# Shaping a nanobody against the CheW-like domain of CheA

The surface this nanobody covers is a patchwork of strands, loops and a little helix, with hydrophobic side chains lying among charged ones. It belongs to the CheW-like domain of the chemotaxis protein CheA from Salmonella typhimurium. Nothing here has been measured: every structure and every outcome is a prediction.

Target sequence: ILDGMSVRVAGEVFILPLNAVMESLQPREEDLHPLAGGERVLEVRGEYLPLVELWKVFDVDGAKTEATQGIVVILQSAGRRYALLVDQLIGQHQVVVKNLESNYRKVPGISAATILGDGSVALIVDVSALQGLNRE

Starting nanobody: DVQLVESGGGLVQAGGSLRLSCAASGFTFSKNSMYWGRQAPGKGREWVSFIFRNGLIIAYASSVKGRFTISRDNAKNTLYLQMNNLKPEDTALYYCAKPDPGGYPYTFSWGQGTQVTVSS

The predicted pose of the binder on its target:
Amino acid sequence: ILDGMSVRVAGEVFILPLNAVMESLQPREEDLHPLAGGERVLEVRGEYLPLVELWKVFDVDGAKTEATQGIVVILQSAGRRYALLVDQLIGQHQVVVKNLESNYRKVPGISAATILGDGSVALIVDVSALQGLNRE
Amino acid sequence: DVQLVESGGGLVQAGGSLRLSCAASGFTFSKNSMYWGRQAPGKGREWVSFIFRNGLIIAYASSVKGRFTISRDNAKNTLYLQMNNLKPEDTALYYCAKPDPGGYPYTFSWGQGTQVTVSS
């Protein structure tokens, strides 16, 4: 059983392990700073965090691609923090983590899958793996 | 513009097999997760199986696990459901579905379905 925060990116639902979630906020344009190579960082109270855009990581169609129109979740794993961009927050859940398919370990950034009460499938995010996947 | 057209249903004896297909158009198939669902007479819709866009994450309802196999061919924009060891309780209208982005409430697009009838 996992306490998680469900988030939406276009037609997909992801679960973030709640123990990795530090806070959420709506980013402002002035807090987003581009780097050479097209990557961006988010400034939060004087600290610069890598911005991970979940729609880019999983090539999701129909997502909100403008960061200021979405929500950022600040995640921490292994002593490192980053900002994860999603379309919206759905809520907090206790979920039973099921091994629904033996091949899910071959999808970088996903640790498991579960079925929500409405019958939709939610993908449980591997928070430690996502930061390394934010490459164009 | 989304079109989902199911085929491959029919009448089959218990213990038999069928392979369903779903031809997709009007959206980028390879960028969408896909579902199979079914609706038996007098009952609500039931999710049967799920497959992630790249085919590597798959889920099944407990009632069909081990008997049904979902797959996809992204080059042909086609979703499949191989149904083995069919039982009379599998009798239903089977349909494929994709989730709709950004809807209020969260919704699915689905096809008209293909009838599967399993005789005892």
């Amino acid at each position: 059983i996992l306490d998680g925060m469900s988030v939406r990116v276009a037609g997909e639902v992801f679960i973030l392990p709640l123990n990795a979630v530090m806070e959420s906020l709506q980013p402002r344009e002035e807090d987003l700073h581009p780097l050479a190579g097209g990557e961006r960082v988010l400034e939060v109270r004087g600290e610069y965090l890598p911005l991970v855009e979940l729609w880019k990581v999983f090539d999701v169609d129909g997502a909100k691609t403008e960061a200021t129109q979405g929500i950022v979740v600040i995640l921490q794993s292994a002593g490192r923090r980053y900002a994860l961009l999603v379309d919206q927050l759905i809520g907090q859940h206790q979920v039973v983590v099921k091994n629904l398919e033996s091949n899910y370990r071959k999808v970088p950034g996903i640790s498991a899958a579960t079925i929500l009460g409405d019958g939709s499938v939610a993908l449980i995010v591997d928070v430690s793996a996502l930061q390394g996947l934010n490459r164009e | 513009d989304v079109q989902l057209v199911e085929s491959g249903g029919g009448l089959v004896q218990a213990g038999g097999s069928l392979r369903l297909s779903c031809a997709a158009s009007g959206f980028t198939f390879s960028k969408n997760s896909m579902y199979w669902g079914r609706q038996a007479p007098g009952k609500g819709r039931e999710w049967v199986s799920f497959i992630f866009r790249n085919g590597l994450i798959i889920a099944y309802a407990s009632s069909v696990k081990g008997r049904f196999t979902i797959s996809r061919d992204n080059a042909k924009n086609t979703l499949y459901l191989q149904m083995n060891n069919l039982k009379p309780e599998d009798t239903a209208l089977y349909y494929c579905a994709k989730p709709d982005p950004g809807g209020y409430p969260y919704t699915f697009s689905w096809g008209q379905g293909t009838q599967v009838t399993v005789s005892s």

Residues are numbered sequentially along each chain, without an antibody numbering scheme. Every change is in the nanobody, whose binding loops are CDR1, CDR2 and CDR3. Each step starts from the best design so far, the baseline, and is compared with it. The starting design has no reliable predicted placement on CheA.

## 1. What does Ile58→His do?

Result: This CDR2 change is predicted to be neutral and is not kept. Neither version docks convincingly, so there are no trustworthy contacts to compare.

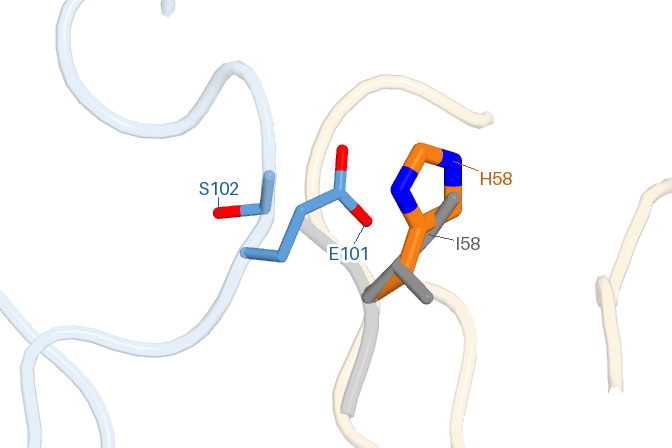
Ile58→His, with the old side chain in gray, the new one in orange, and target residues Glu101 and Ser102 in blue. Dashes in these pictures mark polar contacts in a single prediction; the text goes by what most predictions agree on, which may be fewer bonds.

## 2. How do Asn32→Arg and Ile57→Ala fare together?

Result: The pair is predicted to be probably deleterious, and the baseline stays. CDR1 gains a positive charge while CDR2 loses hydrophobic bulk, but neither change can be singled out.

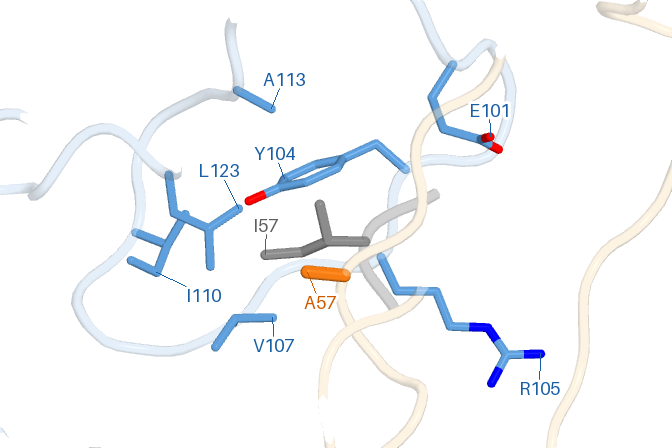
Ile57→Ala, with target residues including Val107, Ile110 and Leu123.

## 3. What comes of Tyr35→Asn, Arg53→Met and Asn54→Tyr?

Result: They are predicted to impair binding, with some doubt, and are dropped. CDR1 loses an aromatic ring, while CDR2 loses a charge and gains a ring. The placement remains too uncertain to say which matters.

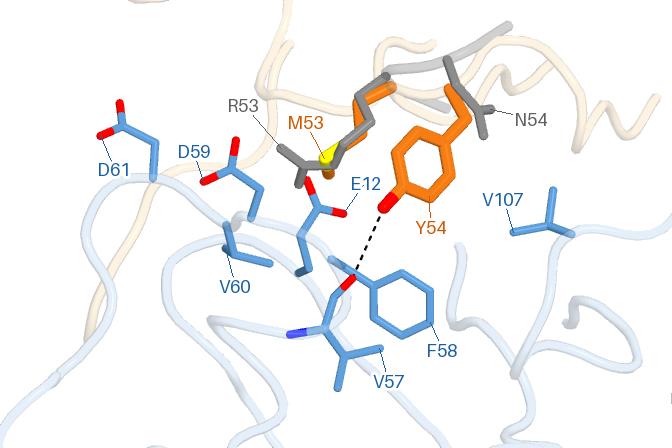
Arg53→Met and Asn54→Tyr, with target residues including Phe58, Asp59 and Asp61.

## 4. What happens with Gly103→Gln?

Result: The predicted effect is probably deleterious, so glycine stays. Glutamine may restrict the shapes CDR3 can adopt, though no dependable structure supports that inference.

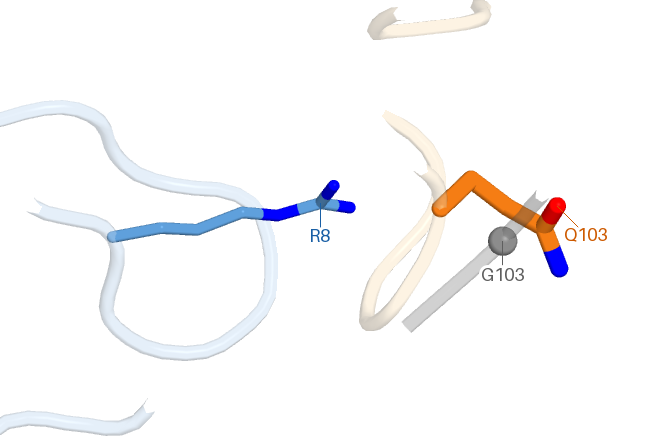
Gly103→Gln, with the target's Arg8.

## 5. How does Ile58→Thr compare?

Result: It is predicted to be neutral and is not adopted. Like histidine, the small, polar threonine leaves the docking unresolved.

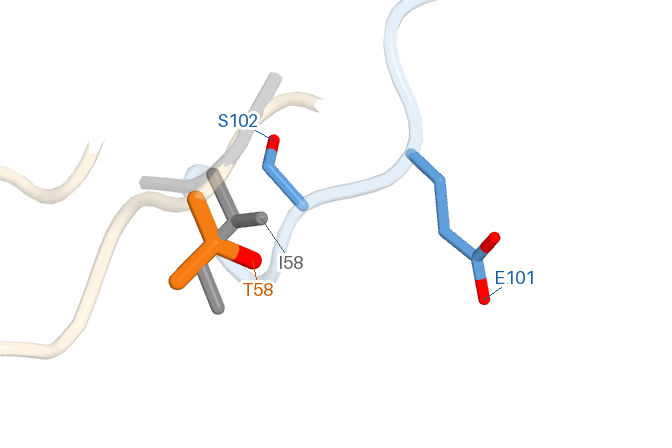
Ile58→Thr, with the target's Glu101 and Ser102.

## 6. What do Leu56→His, Ile57→Trp and Pro99→Leu do?

Result: The combination is predicted to impair binding and is discarded. It puts neighboring rings into CDR2 and removes a rigid proline from CDR3, but without a credible complex the cause is unknown.

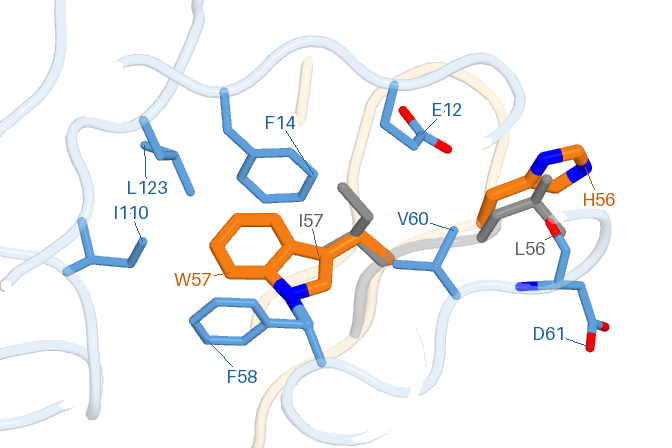
Ile57→Trp and Leu56→His, with the old binder laid onto the new pose and target residues including Phe58, Ile110 and Leu123.

## 7. What about Phe50→His with Ala59→Val?

Result: These CDR2 changes are predicted to be deleterious, and the baseline holds. One makes a ring more polar and the other adds branched bulk. No reliable contacts are available to explain the loss.

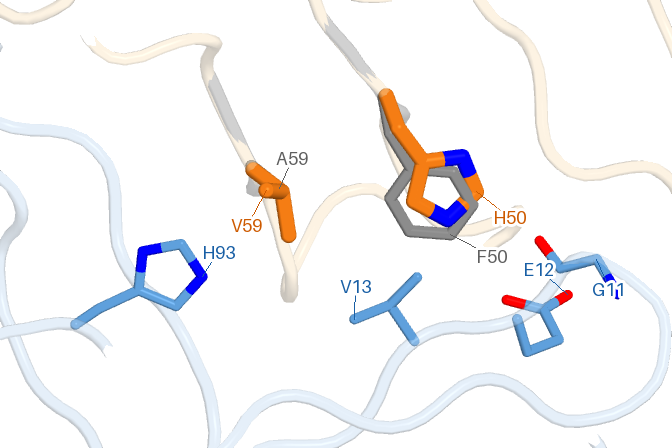
Phe50→His and Ala59→Val, with the old binder laid onto the new pose and the target's Gly11, Glu12, Val13 and His93.

## 8. How do Leu56→Gly and Ile58→Thr fare?

Result: The pair is predicted to be neutral and is not carried forward. Removing this hydrophobic bulk from CDR2 has no evident cost, and the nanobody's position stays unsettled.

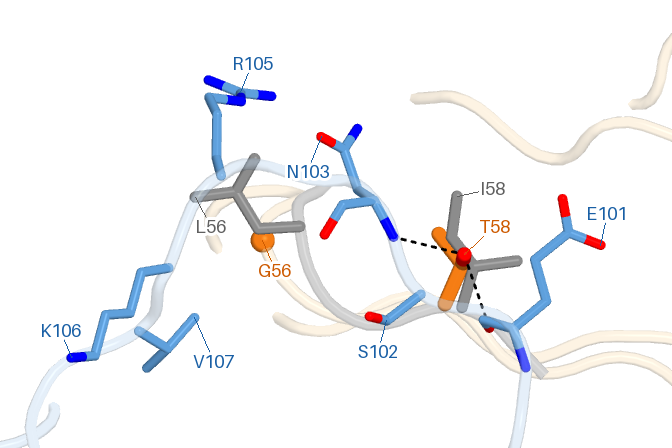
Leu56→Gly and Ile58→Thr, with target residues including Asn103, Arg105 and Val107.

## 9. What is the effect of Leu56→Gln?

Result: Glutamine is tentatively predicted to impair binding, so leucine remains. With the docking still uncertain, it is unclear why this polar side chain should fare worse than glycine does in step 8.

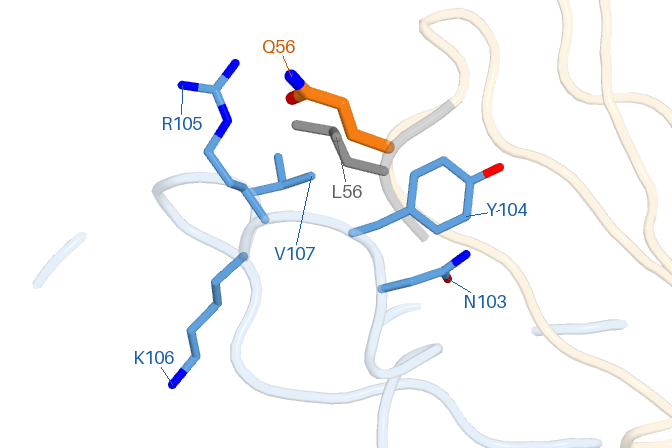
Leu56→Gln, with target residues Asn103 through Val107.

## 10. What does Phe52→Tyr do?

Result: It is predicted to improve binding and becomes the new baseline. The nanobody now has a well-defined placement, with Tyr52 of CDR2 resting against the target's Leu123. An aromatic ring suits that hydrophobic neighbor, but phenylalanine has one too, so this contact does not explain why the added hydroxyl helps.

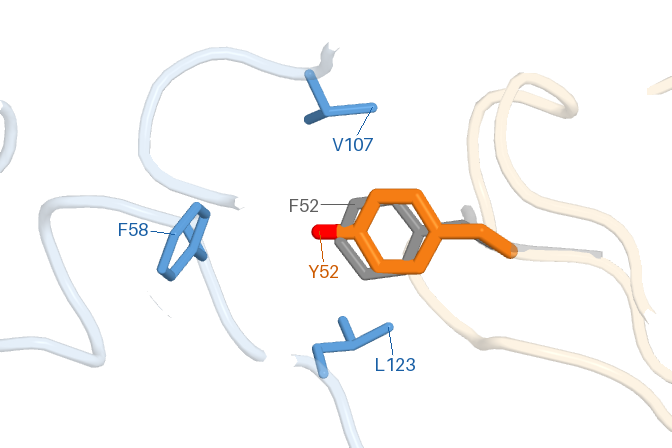
Phe52→Tyr, with the target's Phe58, Val107 and Leu123.

## 11. What comes of Arg53→His, Leu56→Gly and Ile58→Thr?

Result: Together they are predicted to be deleterious, and none is kept. His53 retains arginine's hydrogen bonds to the backbone of the target's Phe58 and Asp59, but leans on Asp59 instead of Phe58. Gly56 trades leucine's contact with the target's Val107 for a backbone hydrogen bond to its Arg105. Thr58 bonds to the target's Asn103 backbone, whereas isoleucine only grazes its Leu100.

Packing shifts elsewhere too: the nanobody's Ile57 and Ala59 lose the target's Tyr104 and Leu100, respectively, while its own Tyr35 and Trp47 find new contacts. The added hydrogen bonds may not repay the lost packing.

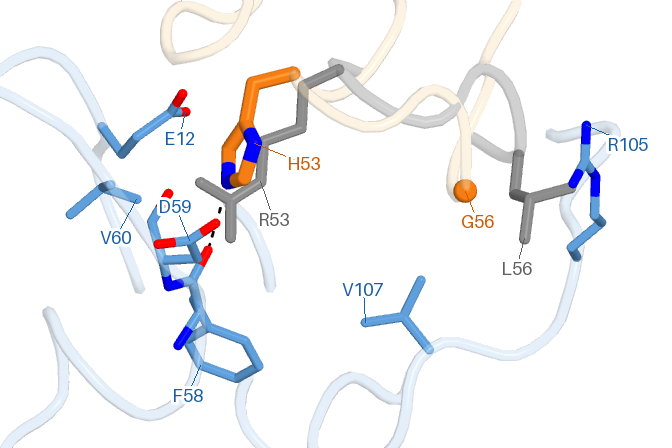
Arg53→His and Leu56→Gly, with target residues including Phe58, Asp59, Arg105 and Val107.

## 12. What happens with Ser33→His and Arg53→Tyr?

Result: The pair is predicted to impair binding severely and is dropped. In the baseline, Ser33 hydrogen-bonds to the target's Glu12, and Arg53 to the backbone of its Phe58 and Asp59. After the changes, the nanobody can no longer be placed reliably. Bulky rings may fit these polar sites poorly, though either change could be responsible.

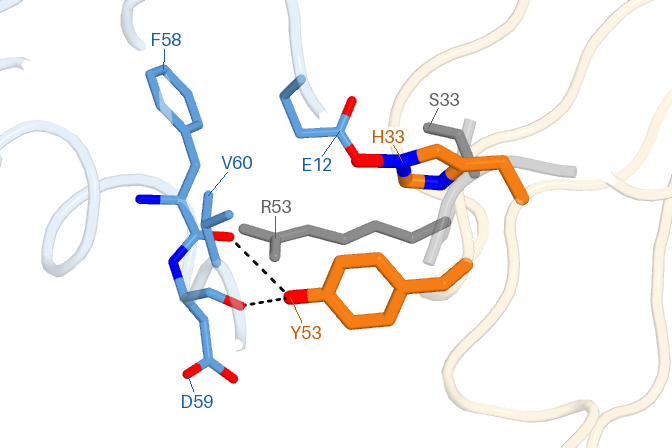
Arg53→Tyr and Ser33→His, with the target's Glu12, Phe58, Asp59 and Val60.

## 13. How does Tyr35→Phe compare?

Result: It is predicted to be strongly deleterious, so tyrosine stays. Tyr35 in CDR1 lies against the target's Ser120 and hydrogen-bonds to the backbone of its Val121. Phenylalanine lacks only the hydroxyl, yet the defined docking disappears, suggesting that this hydrogen bond anchors the interface.

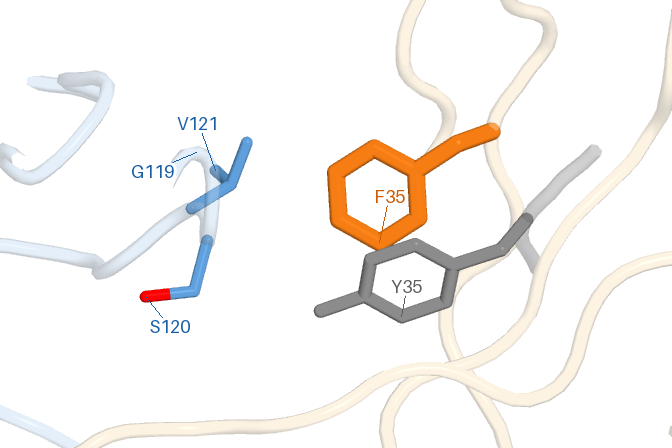
Tyr35→Phe, with the target's Gly119, Ser120 and Val121.

## 14. What do Leu56→Gly, Asp100→Leu and Tyr106→Arg do?

Result: They are predicted to improve binding greatly, and all three enter the baseline. In CDR3, Asp100 only skims the target's Arg8, Ala10 and Gly11, whereas the nanobody's new Leu100 hydrogen-bonds to Arg8 through its backbone, as its Gly102 now does. Arg106 preserves tyrosine's packing with the target's Val13 and Ser120 and its bond to the Val121 backbone, while adding bonds to Ser120 and the Gly11 backbone. In CDR2, Gly56 gives up packing with the target's Val107 and merely brushes that loop.

The richer hydrogen bonding of CDR3 plausibly outweighs placing Arg106 near the target's like-charged Arg8, but no single change can take the credit.

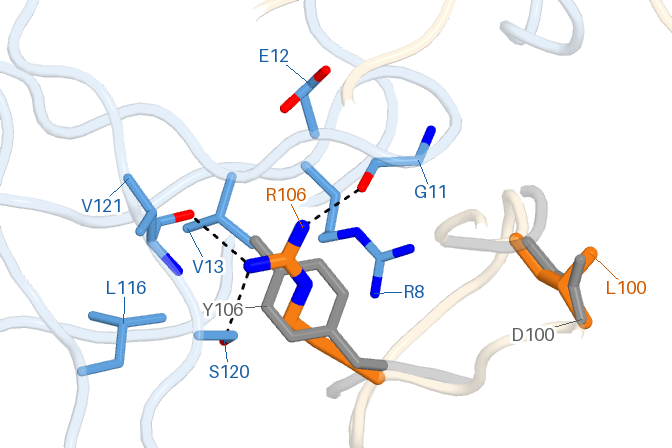
Tyr106→Arg and Asp100→Leu, with target residues including Arg8, Gly11, Ser120 and Val121.

## 15. What about Gly56→Tyr with Ile57→Leu?

Result: The pair is predicted to be deleterious and is set aside. Tyr56 settles against the target's Asn103 and Arg105, hydrogen-bonding to the latter, and the nanobody's Lys65 gains a salt bridge to the target's Glu101. However, Leu57 keeps only the target's Val107, losing isoleucine's contacts with Ile110 and Leu123, and the nanobody's Tyr104 leaves the target's Ile90. Fitting the hydrophobic patch may matter more than adding polar contacts nearby.

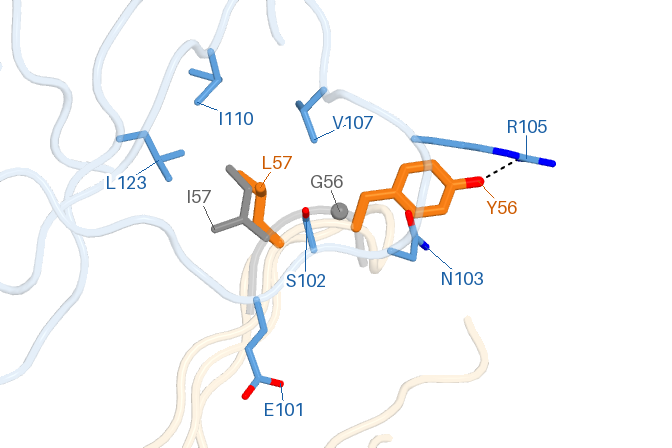
Ile57→Leu and Gly56→Tyr, with target residues including Arg105, Val107, Ile110 and Leu123.

## 16. What is the effect of Tyr52→Phe?

Result: This reversal is predicted to be neutral, so the baseline keeps tyrosine. Both rings touch the target's Leu123, with tyrosine also meeting its Val107 and phenylalanine its Phe58. Elsewhere, hydrogen bonds are both gained and lost. The hydroxyl that helps in step 10 now seems dispensable, perhaps because the changes from step 14 hold the nanobody in place.

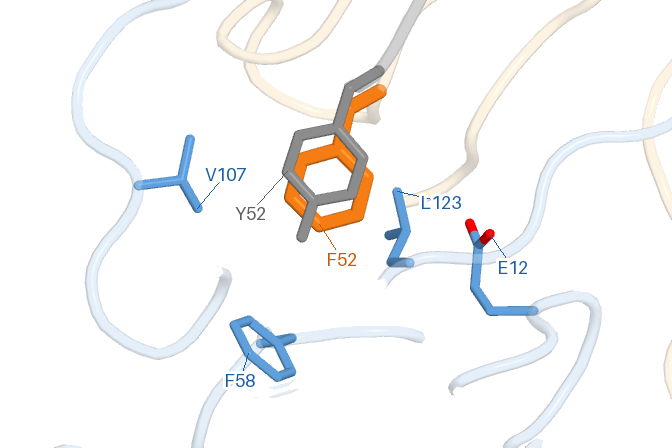
Tyr52→Phe, with the target's Glu12, Phe58, Val107 and Leu123.

## 17. What happens with Gly55→Lys?

Result: Lysine is predicted to impair binding and is not kept. Gly55 lightly touches the target's Asn103 and Arg105, while Lys55 finds no lasting partner, although its CDR2 neighbors gain contacts. The loop may need glycine's flexibility, or a positive charge may be unwelcome near the target's Arg105.

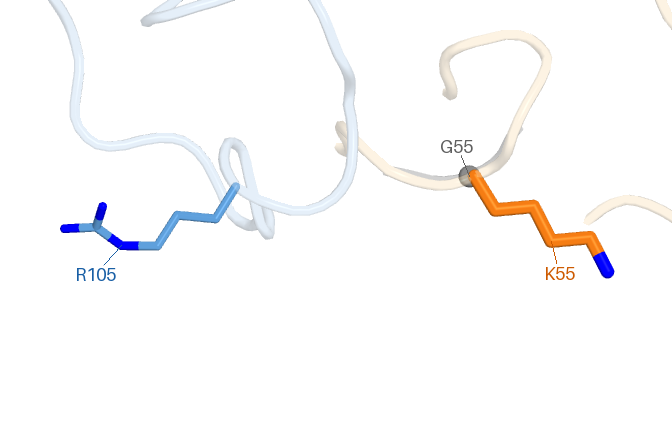
Gly55→Lys, with the target's Arg105.

## 18. How do Tyr52→Phe and Pro101→Ala fare together?

Result: The pair is predicted to be beneficial, and both changes are kept. Phe52 retains tyrosine's contacts with the target's Val107 and Leu123 and adds its Phe58. The nanobody's Phe50 also reaches Leu123, and its Ser33 gains a backbone hydrogen bond to the target's Glu12.

Since Tyr52→Phe alone is neutral, Pro101→Ala appears to make the difference, at least alongside Phe52. Alanine and proline both rest on the target's Ala10, so that contact offers no explanation. A less constrained CDR3 may let the interface settle more closely.

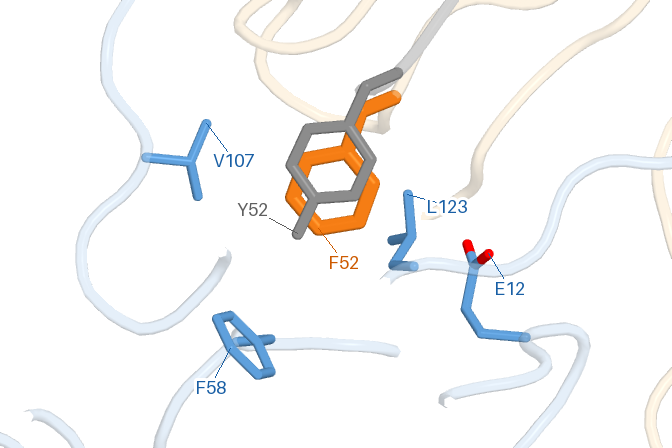
Tyr52→Phe, shown with target residues Glu12, Phe58, Val107 and Leu123.

## What does this target want from a binder?

The best design overall comes from step 18 and is predicted to bind far better than the start. It carries Leu56→Gly, Asp100→Leu, Pro101→Ala and Tyr106→Arg, with position 52 back at its original phenylalanine.

Final nanobody: DVQLVESGGGLVQAGGSLRLSCAASGFTFSKNSMYWGRQAPGKGREWVSFIFRNGGIIAYASSVKGRFTISRDNAKNTLYLQMNNLKPEDTALYYCAKPLAGGYPRTFSWGQGTQVTVSS

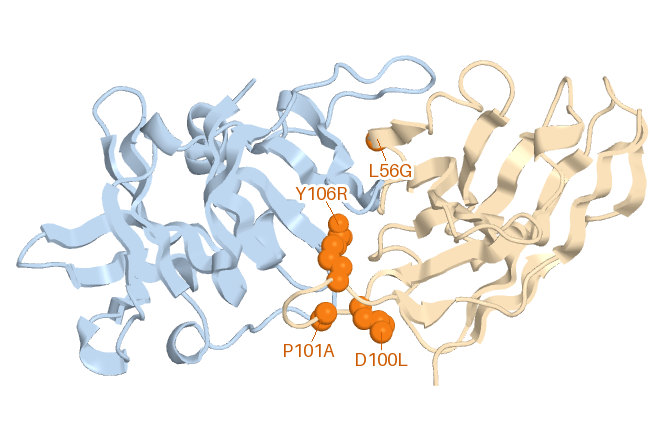
The whole final complex, with the target in pale blue, the binder in pale orange, and side chains that differ from the start as orange spheres.

The predictions favor hydrophobic CDR2 side chains gathered around the target's Leu123: aromatic rings at nanobody positions 50 and 52, and isoleucine at 57. Together they also cover the target's Phe58, Leu100, Val107, Ile110 and Val121.

Around that patch, they favor well-placed hydrogen bonds, often to the target's backbone. The clearest case is the nanobody's Tyr35, whose hydroxyl reaches the target's Val121. Other positions have only been varied in combination: a small, polar Ser33 meets the target's Glu12, Arg53 forms a salt bridge with its Asp59, and Arg106 links its Gly11, Ser120 and Val121. The nanobody's Lys31, never varied, also pairs with Asp59. With leucine at 100, alanine at 101 and glycines at 102 and 103, CDR3 offers its own backbone to the target's Arg8.

The predictions argue against removing the hydroxyl at nanobody position 35, putting rings at both 33 and 53, pairing Tyr56 with Leu57, or replacing Gly55 with lysine and probably Gly103 with glutamine. They favor keeping the hydrophobic patch covered and its polar anchors intact, with small residues where the nanobody's backbone approaches the target.